Engineer: The target is salarin, a cysteine proteinase inhibitor from Channa argus: MEDSDLGNLDEASLDAQWEQWKITYKKKYNSPKEEAERRAIWEESMRRIVAHNKEAALGKHTFTMGMNHLGDLRPEEVCCGGLCVPKDGKRPSHPK

The starting nanobody, numbered sequentially, is: QVQLVESGGGLVQPGGSLRLSCAASGFTISLYTMAWFRQAPGKEREGVSWLFSPFGDTTYVDSVKDRFTISRHNANNTVYLQMNMLKPEDTAIYYCAAIDFLTVLRPGGEIDYWGQGTQVTVSS

A model of the two together, with the target as the first chain:
């Protein structure tokens, strides 16, 4: 039997999500090096979204999160939940 | 034309096992979070297990943890629920569900696609 019901993750799933996301938001990068950096930021964003949605599935939140067009941006400018709402986070009153 | 078709339900004795299948067409399951829900007679539909795309994290409600295992086989575009040590309280219609991660913020529990359901009955 080709791959089974053992819960195997297709490592291509992450790559497929990345390619679809780039198509969806018309992302273009100037070099493979830049793309690799943006992919890494996007992966970190995706991990946070998944962590939130696991909690939401168990009833800890009333909403789920999705990846938006800001997923390849560094988190310094991005508000919680992928919304770009200005915060007082520009002051050095970290953490976050 | 998106479709989720569950199969594998049936009658089983307490302590027994069943494996549910959910064959998907019209979309690629690896791009979605896949889930199983169940609805017992007279009760609201409740989530049971989730397989989160793209990292493959799984989550289970406490009542089925360590007894149920969600999995997928991408080549067949199929999601499975292995149910072991079944109890009478697991009796329900089981539904396959898909959630699109590309959607920005939405109310918790919203599902993009549902299957028709398959009946699981656990009784002596």
């Amino acid at each position: 039997m080709e791959d089974s019901d053992l819960g195997n993750l297709d490592e291509a799933s992450l790559d497929a999500q990345w390619e679809q996301w780039k198509i969806t938001y018309k992302k273009k990068y100037n070099s493979p090096k830049e793309e690799a950096e943006r992919r890494a930021i996007w992966e970190e964003s995706m991990r946070r979204i998944v962590a939130h949605n696991k909690e939401a599935a168990l009833g800890k939140h009333t909403f789920t999160m999705g990846m938006n067009h800001l997923g390849d941006l560094r988190p310094e400018e991005v508000c919680c939940g992928g919304l770009c709402v200005p915060k007082d986070g520009k002051r050095p009153s970290h953490p976050k | 034309q998106v479709q989720l078709v569950e199969s594998g339900g049936g009658l089983v004795q307490p302590g027994g096992s069943l494996r549910l299948s959910c064959a998907a067409s019209g979309f690629t399951i690896s791009l979605y979070t896949m889930a199983w829900f169940r609805q017992a007679p007279g009760k609201e539909r409740e989530g049971v297990s989730w397989l989160f795309s793209p990292f493959g994290d799984t989550t289970y409600v406490d009542s089925v943890k360590d007894r149920f295992t969600i999995s997928r086989h991408n080549a067949n575009n199929t999601v499975y629920l292995q149910m072991n040590m079944l109890k009478p309280e697991d009796t329900a219609i089981y539904y396959c569900a898909a959630i699109d991660f590309l959607t920005v913020l939405r109310p918790g529990g919203e599902i993009d696609y549902w299957g028709q359901g398959t009946q699981v009955t656990v009784s002596s």

Analyst: None of these binders has been made or tested, so every structure and outcome is a prediction.

Engineer: Does S30I with V104G make the association less stable?

Analyst: No, it is predicted to become more stable, and both swaps stay. In CDR1, Ile30 keeps the backbone hydrogen bond to target Ser13 and also reaches Ala16. In CDR3, Gly104 trades valine's contact with target Asn68 for a backbone bond to Gly66. Either swap could be responsible.

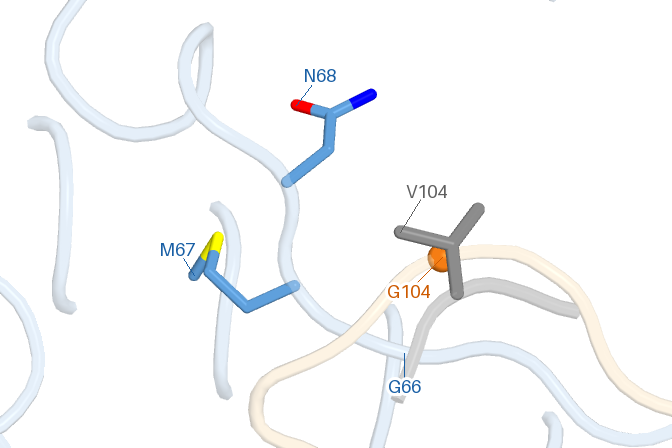
V104G near target Gly66, Met67 and Asn68, with the old side chain gray, the new orange and the target blue. The close-ups each come from a single predicted structure, whose polar contacts are dashed; the text follows the consensus of the predictions, so the two can differ.

Engineer: What affinity change is expected for T58I with L105D?

Analyst: A large predicted decrease, with no reliable binding pose. In the running best, Thr58 only grazes target Lys54, while Leu105 rests against target Phe63 and Met65. A charge on that nonpolar patch is plausibly the greater problem.

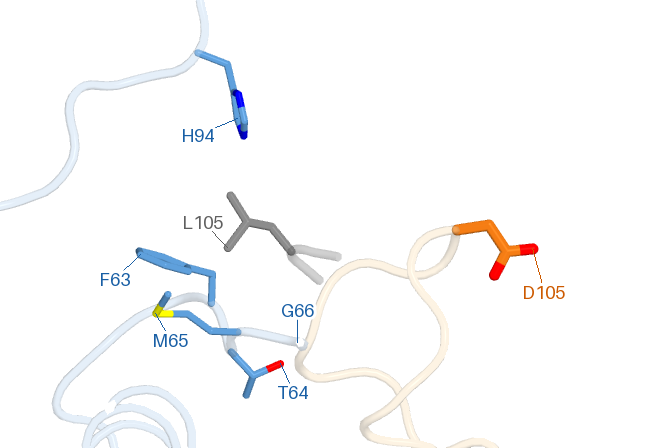
L105D overlaid on the earlier pose, near target Phe63, Thr64 and Met65.

Engineer: Imagine the running best with only F52W and P54A changed. How would its affinity compare?

Analyst: It is predicted to be higher, so both CDR2 swaps carry forward. Trp52 keeps phenylalanine's contacts with target Val50, Asn53 and Lys54, and its larger ring reaches Ala57. Ala54 only brushes target Leu14, Gln17 and Met46, where proline sits closely, but binder Ser53 and Gly56 gain backbone hydrogen bonds.

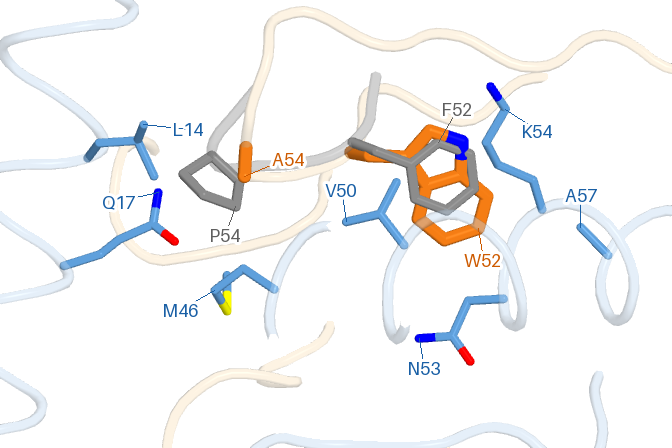
F52W and P54A near target Gln17, Met46, Val50 and Ala57.

Engineer: Does W52F with F101L destabilize the association?

Analyst: Yes, the modelled association is less stable, so Trp52 and Phe101 stay. Phe52 falls short of target Ala57. Leu101 loses the aromatic ring's close fit against target Asn53 and Thr64, along with the backbone bond to Met67. Both losses may contribute.

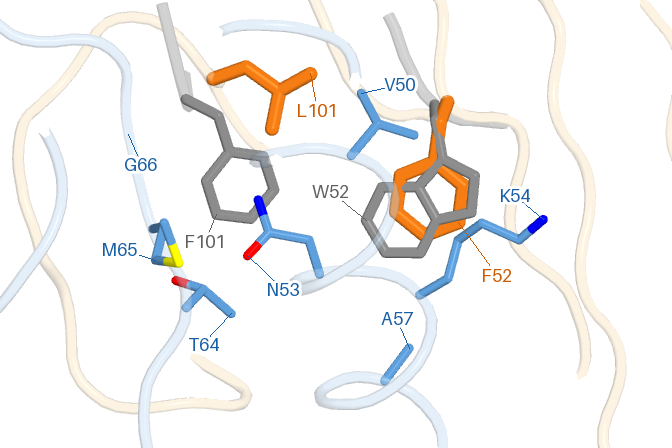
W52F and F101L near target Asn53, Ala57 and Thr64.

Engineer: What is the expected affinity change for G108F?

Analyst: A predicted decrease, so the mutant is set aside. Gly108 has no stable partner, whereas Phe108 lies against target Ala56 and Ala57 and bonds to the backbone of Thr62. However, binder Leu51 and Leu102 lose target Leu6 and Gln20, respectively, which may outweigh the local gain.

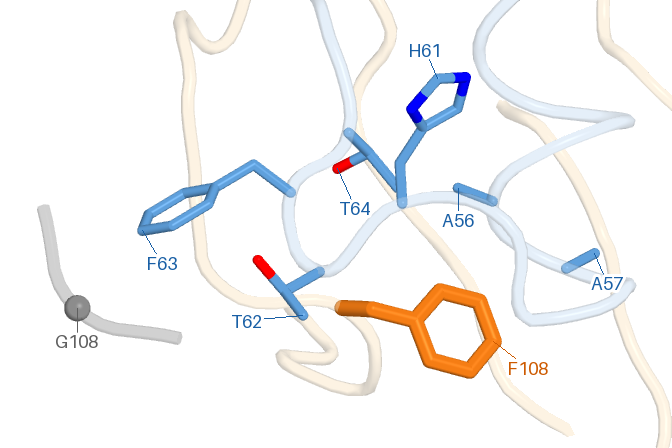
G108F, with the old binder overlaid on the new pose, near target Ala56, Ala57 and Thr62.

Engineer: Suppose W52F and G108F come together. How does that compare with the running best?

Analyst: Computed affinity is lower, and the pair is dropped. The binder shifts, with Phe108 covering target Ala56, Ala57, Thr62 and Thr64. Meanwhile, binder position 52 loses target Ala57, and binder Phe101 leaves target Asn53.

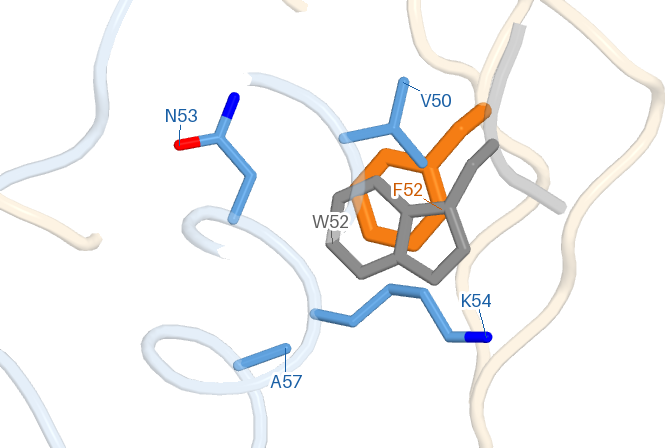
W52F near target Val50, Asn53, Lys54 and Ala57.

Engineer: Does F101H with T103S make the complex less stable?

Analyst: Yes, it is predicted to be far less stable, and no trustworthy pose emerges. In the running best, Phe101 touches target Asn53 and Thr64, and Thr103 has a backbone hydrogen bond to target Tyr25. Histidine's smaller, more polar ring may fit poorly, though serine could share the blame.

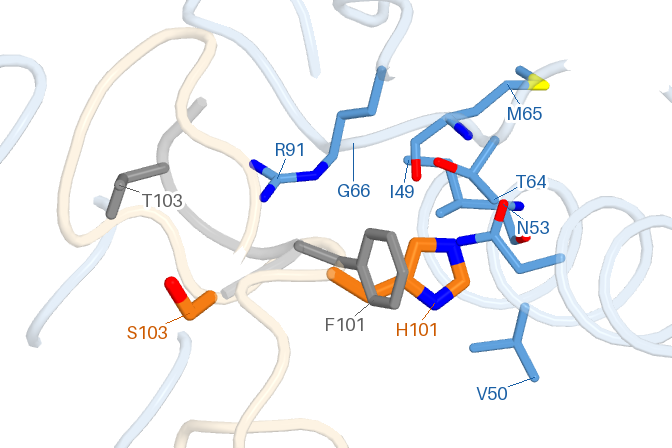
F101H and T103S overlaid on the earlier pose, near target Asn53, Thr64 and Gly66.

Engineer: What change is expected from W52F alone?

Analyst: A decrease in predicted affinity, so Trp52 stays. The smaller ring loses target Ala57, and binder Ser53 and Gly56 lose backbone bonds to target Gln17 and Asp10. Added contacts with target Met46 apparently don't compensate. This isolates a preference for tryptophan in this background.

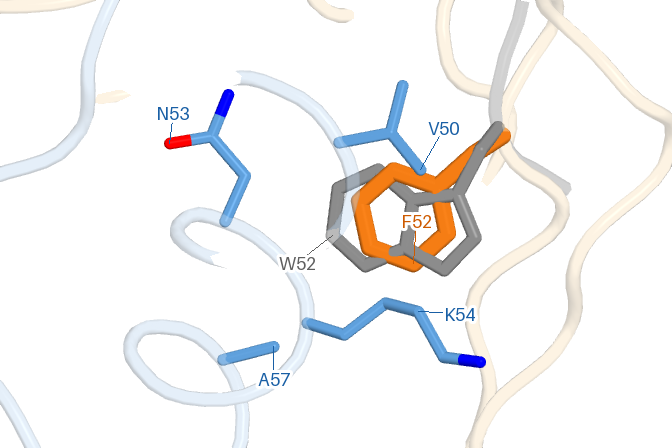
W52F beside target Val50, Asn53, Lys54 and Ala57.

Engineer: Picture a mutant with I30S, T103G and L105G. How would it compare?

Analyst: Its predicted affinity is much lower, and its placement is uncertain. It removes the isoleucine that touches target Ser13 and Ala16. Leu105 has no lasting contact in the running best, but three consecutive glycines at 103 to 105 may leave CDR3 too flexible.

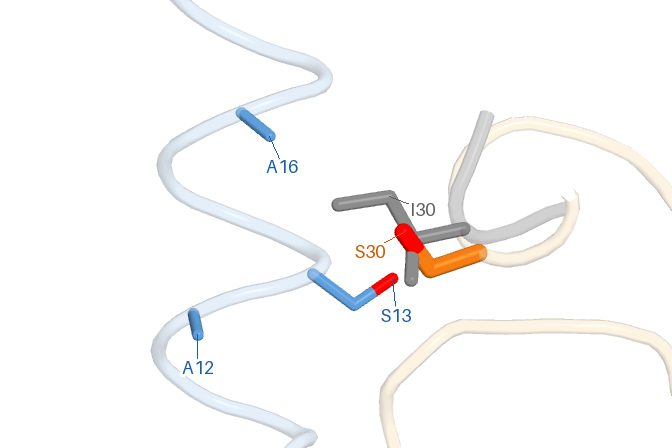
I30S overlaid on the earlier pose, near target Ala12, Ser13 and Ala16.

Engineer: Is the association less stable with T58Y and L102F?

Analyst: Yes, far less stable by prediction, with no dependable pose. Binder Thr58 only skims target Leu6, while Leu102 nestles against target Gln17, Gln20 and Trp21. A rigid ring may crowd that site, but the tyrosine's effect can't be separated out.

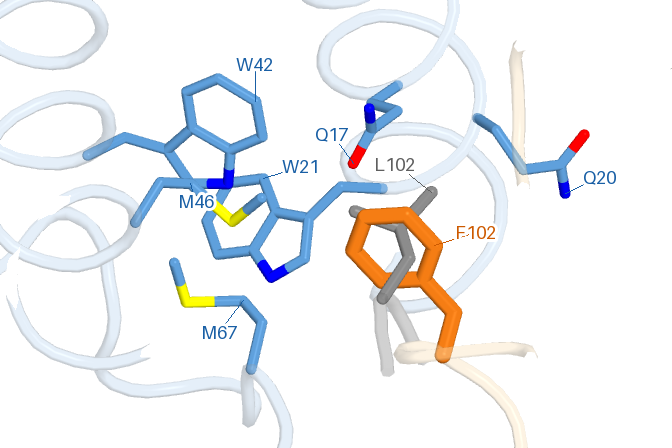
L102F near target Gln17, Gln20 and Trp21.

Engineer: What should L31P, F101I and T103Q do to affinity?

Analyst: The prediction is a steep drop, without a credible pose, so the running best stands. Its Leu31 lies along target Ala16, Gln17 and Gln20. Proline could shrink that contact and distort CDR1, while the other swaps may disturb CDR3's backbone bonds to target Met67 and Tyr25.

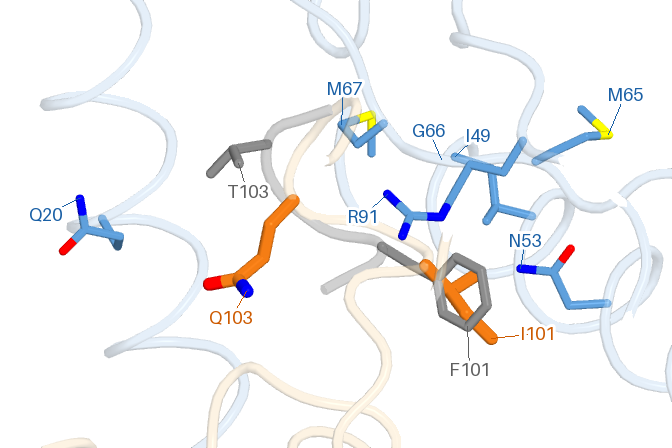
F101I and T103Q overlaid on the earlier pose, near target Asn53, Gly66 and Met67.

Engineer: Imagine W52F, T103G and G108F together. How would affinity compare?

Analyst: It is predicted to be higher, making this the running best. The pose shifts, and Gly103 exchanges threonine's bond to target Tyr25 for a backbone bond to Met67. Binder Phe101 gains target Gln17 and Trp21. Phe108 covers target Ala56, Thr62 and Thr64, plus the Ala57 that binder position 52 gives up.

The other two swaps are unfavorable without T103G, so glycine makes the difference here, perhaps by letting the loop approach the target backbone. Unlike the earlier Gly103 mutant, this one retains Ile30 and Leu105.

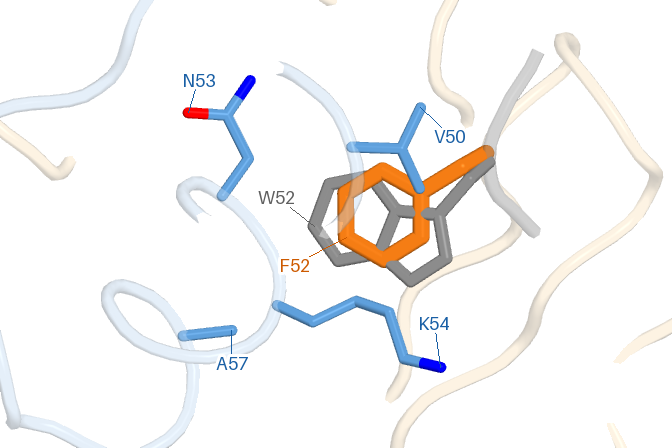
W52F alongside target Val50, Asn53, Lys54 and Ala57.

Engineer: Does G103R with F108M destabilize the complex?

Analyst: Yes, modelled stability falls sharply, and neither is kept. Arg103 loses the bond to target Met67 and only grazes Gly66. Met108 holds none of the ring's contacts, and binder Leu105 leaves target Phe63. CDR3 seems to loosen at several points.

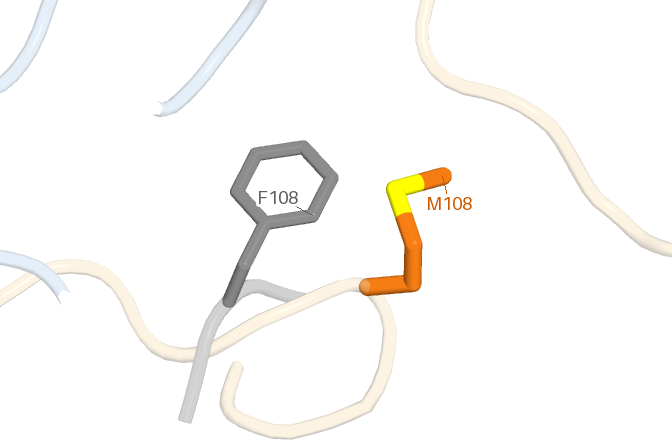
F108M, with the old binder overlaid on the new pose and no target residue close enough to draw.

Engineer: What is the expected change for L31Y, G56L and L105I?

Analyst: A large fall in predicted affinity, so all are discarded. Tyr31 keeps leucine's partners and Leu56 reaches target Asp10, but Ile105 loses target Met65 while retaining Phe63. Binder Phe101 and Leu102 both lose target Trp21. That lost nonpolar packing may be the cost, though no single swap can be blamed.

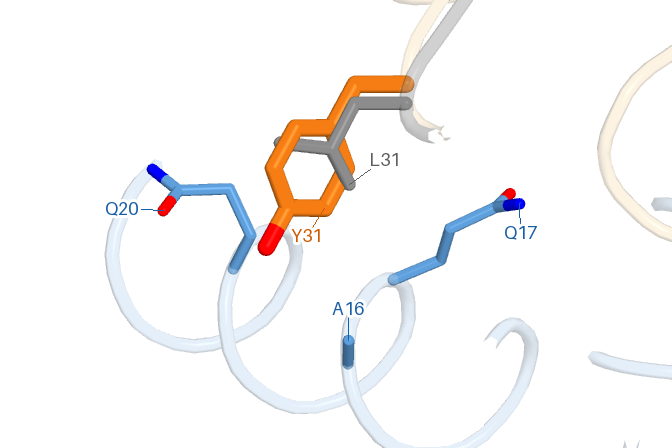
L31Y near target Ala16, Gln17 and Gln20.

Engineer: Suppose only F55Y and G103S differ from the running best. Where would affinity stand?

Analyst: Far lower, according to the prediction, so neither stays. Tyr55 gains a hydrogen bond to the backbone of target Glu43 but loses Val50. Ser103 bonds to target Gly66 instead of Met67. The added hydroxyl may pull the ring off its nonpolar seat, or serine may misalign the loop.

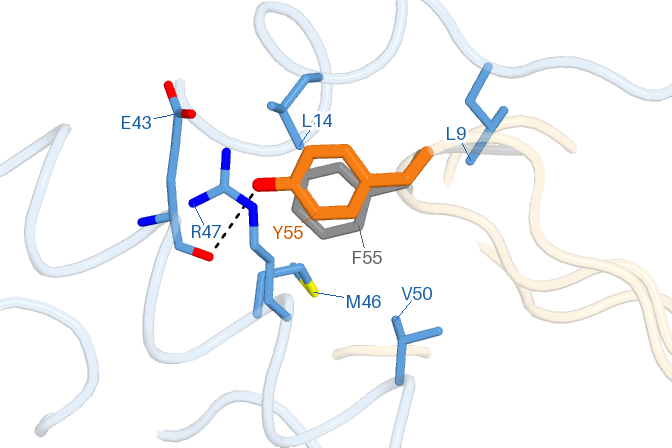
F55Y near target Leu14, Glu43, Met46, Arg47 and Val50.

Engineer: Does T33N make the association less stable?

Analyst: No, computed stability rises, and the swap is kept. Neither threonine nor asparagine at this CDR1 position holds a target contact, so direct interactions don't explain it. Binder Ile30 gains target Ala16 and Phe101 gains target Gln20, suggesting an indirect effect.

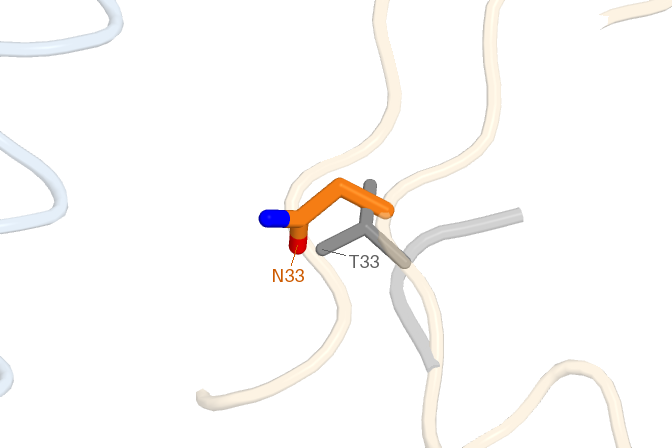
T33N, with no target residue close enough to draw.

Engineer: What affinity change is expected from L31I, F101L and G103R?

Analyst: A large predicted decrease, leaving the running best unchanged. Ile31 loses target Gln20. Phe101's ring fits among target Gln17, Gln20, Trp21, Met46 and Met67, whereas leucine's side chain keeps only Gln17. Arg103 replaces backbone bonds to target Met67 and Asn68 with one to Gly66. Any of these could hurt.

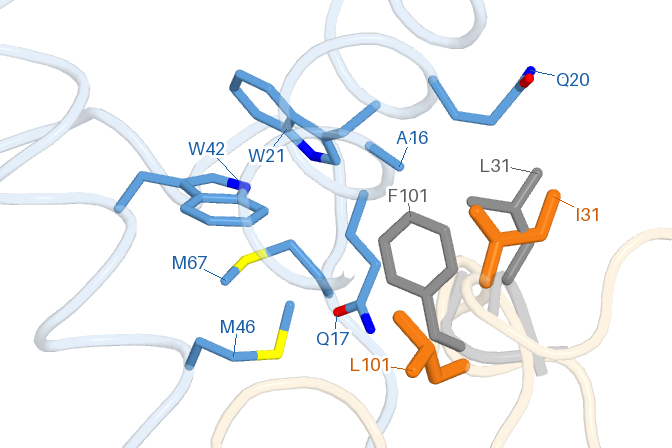
F101L and L31I near target Gln17, Gln20, Trp21 and Met46.

Engineer: Which design is best overall?

Analyst: The one carrying S30I, T33N, P54A, T103G, V104G and G108F, predicted to bind far better than the start: QVQLVESGGGLVQPGGSLRLSCAASGFTIILYNMAWFRQAPGKEREGVSWLFSAFGDTTYVDSVKDRFTISRHNANNTVYLQMNMLKPEDTAIYYCAAIDFLGGLRPFGEIDYWGQGTQVTVSS

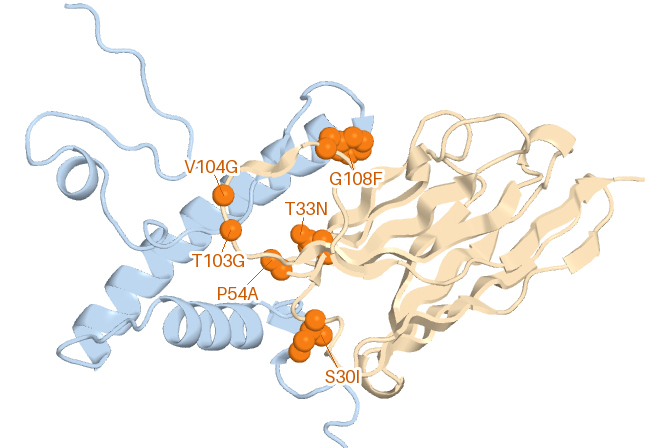
The final complex, with the target pale blue, the binder pale orange and side chains changed from the start as orange spheres.

Engineer: What does this target want from a binder?

Analyst: The predictions favor nonpolar side chains against its helices. Binder Ile30 and Leu31 cover the area around target Ala16, Phe52 and Phe55 meet target Val50, and Phe101 and Leu102 share target Trp21. Binder Asp57 adds a salt bridge to target Lys54. Tryptophan is preferred at 52 with Thr103 and Gly108, but is untried with the final CDR3.

They also favor a CDR3 that pairs backbone to backbone with target Thr62 through Asn68, using binder Gly103, Gly104, Arg106 and Phe108. Glycine appears to suit 103 and 104, with Leu105 alongside on target Met65. Phe108 appears in an improvement only together with Gly103.

The predictions argue against replacing binder Leu31, Phe101 or Leu105, enlarging Phe55 or Leu102, or putting serine or arginine at 103. Those swaps all come in combinations, so each individual warning is an inference.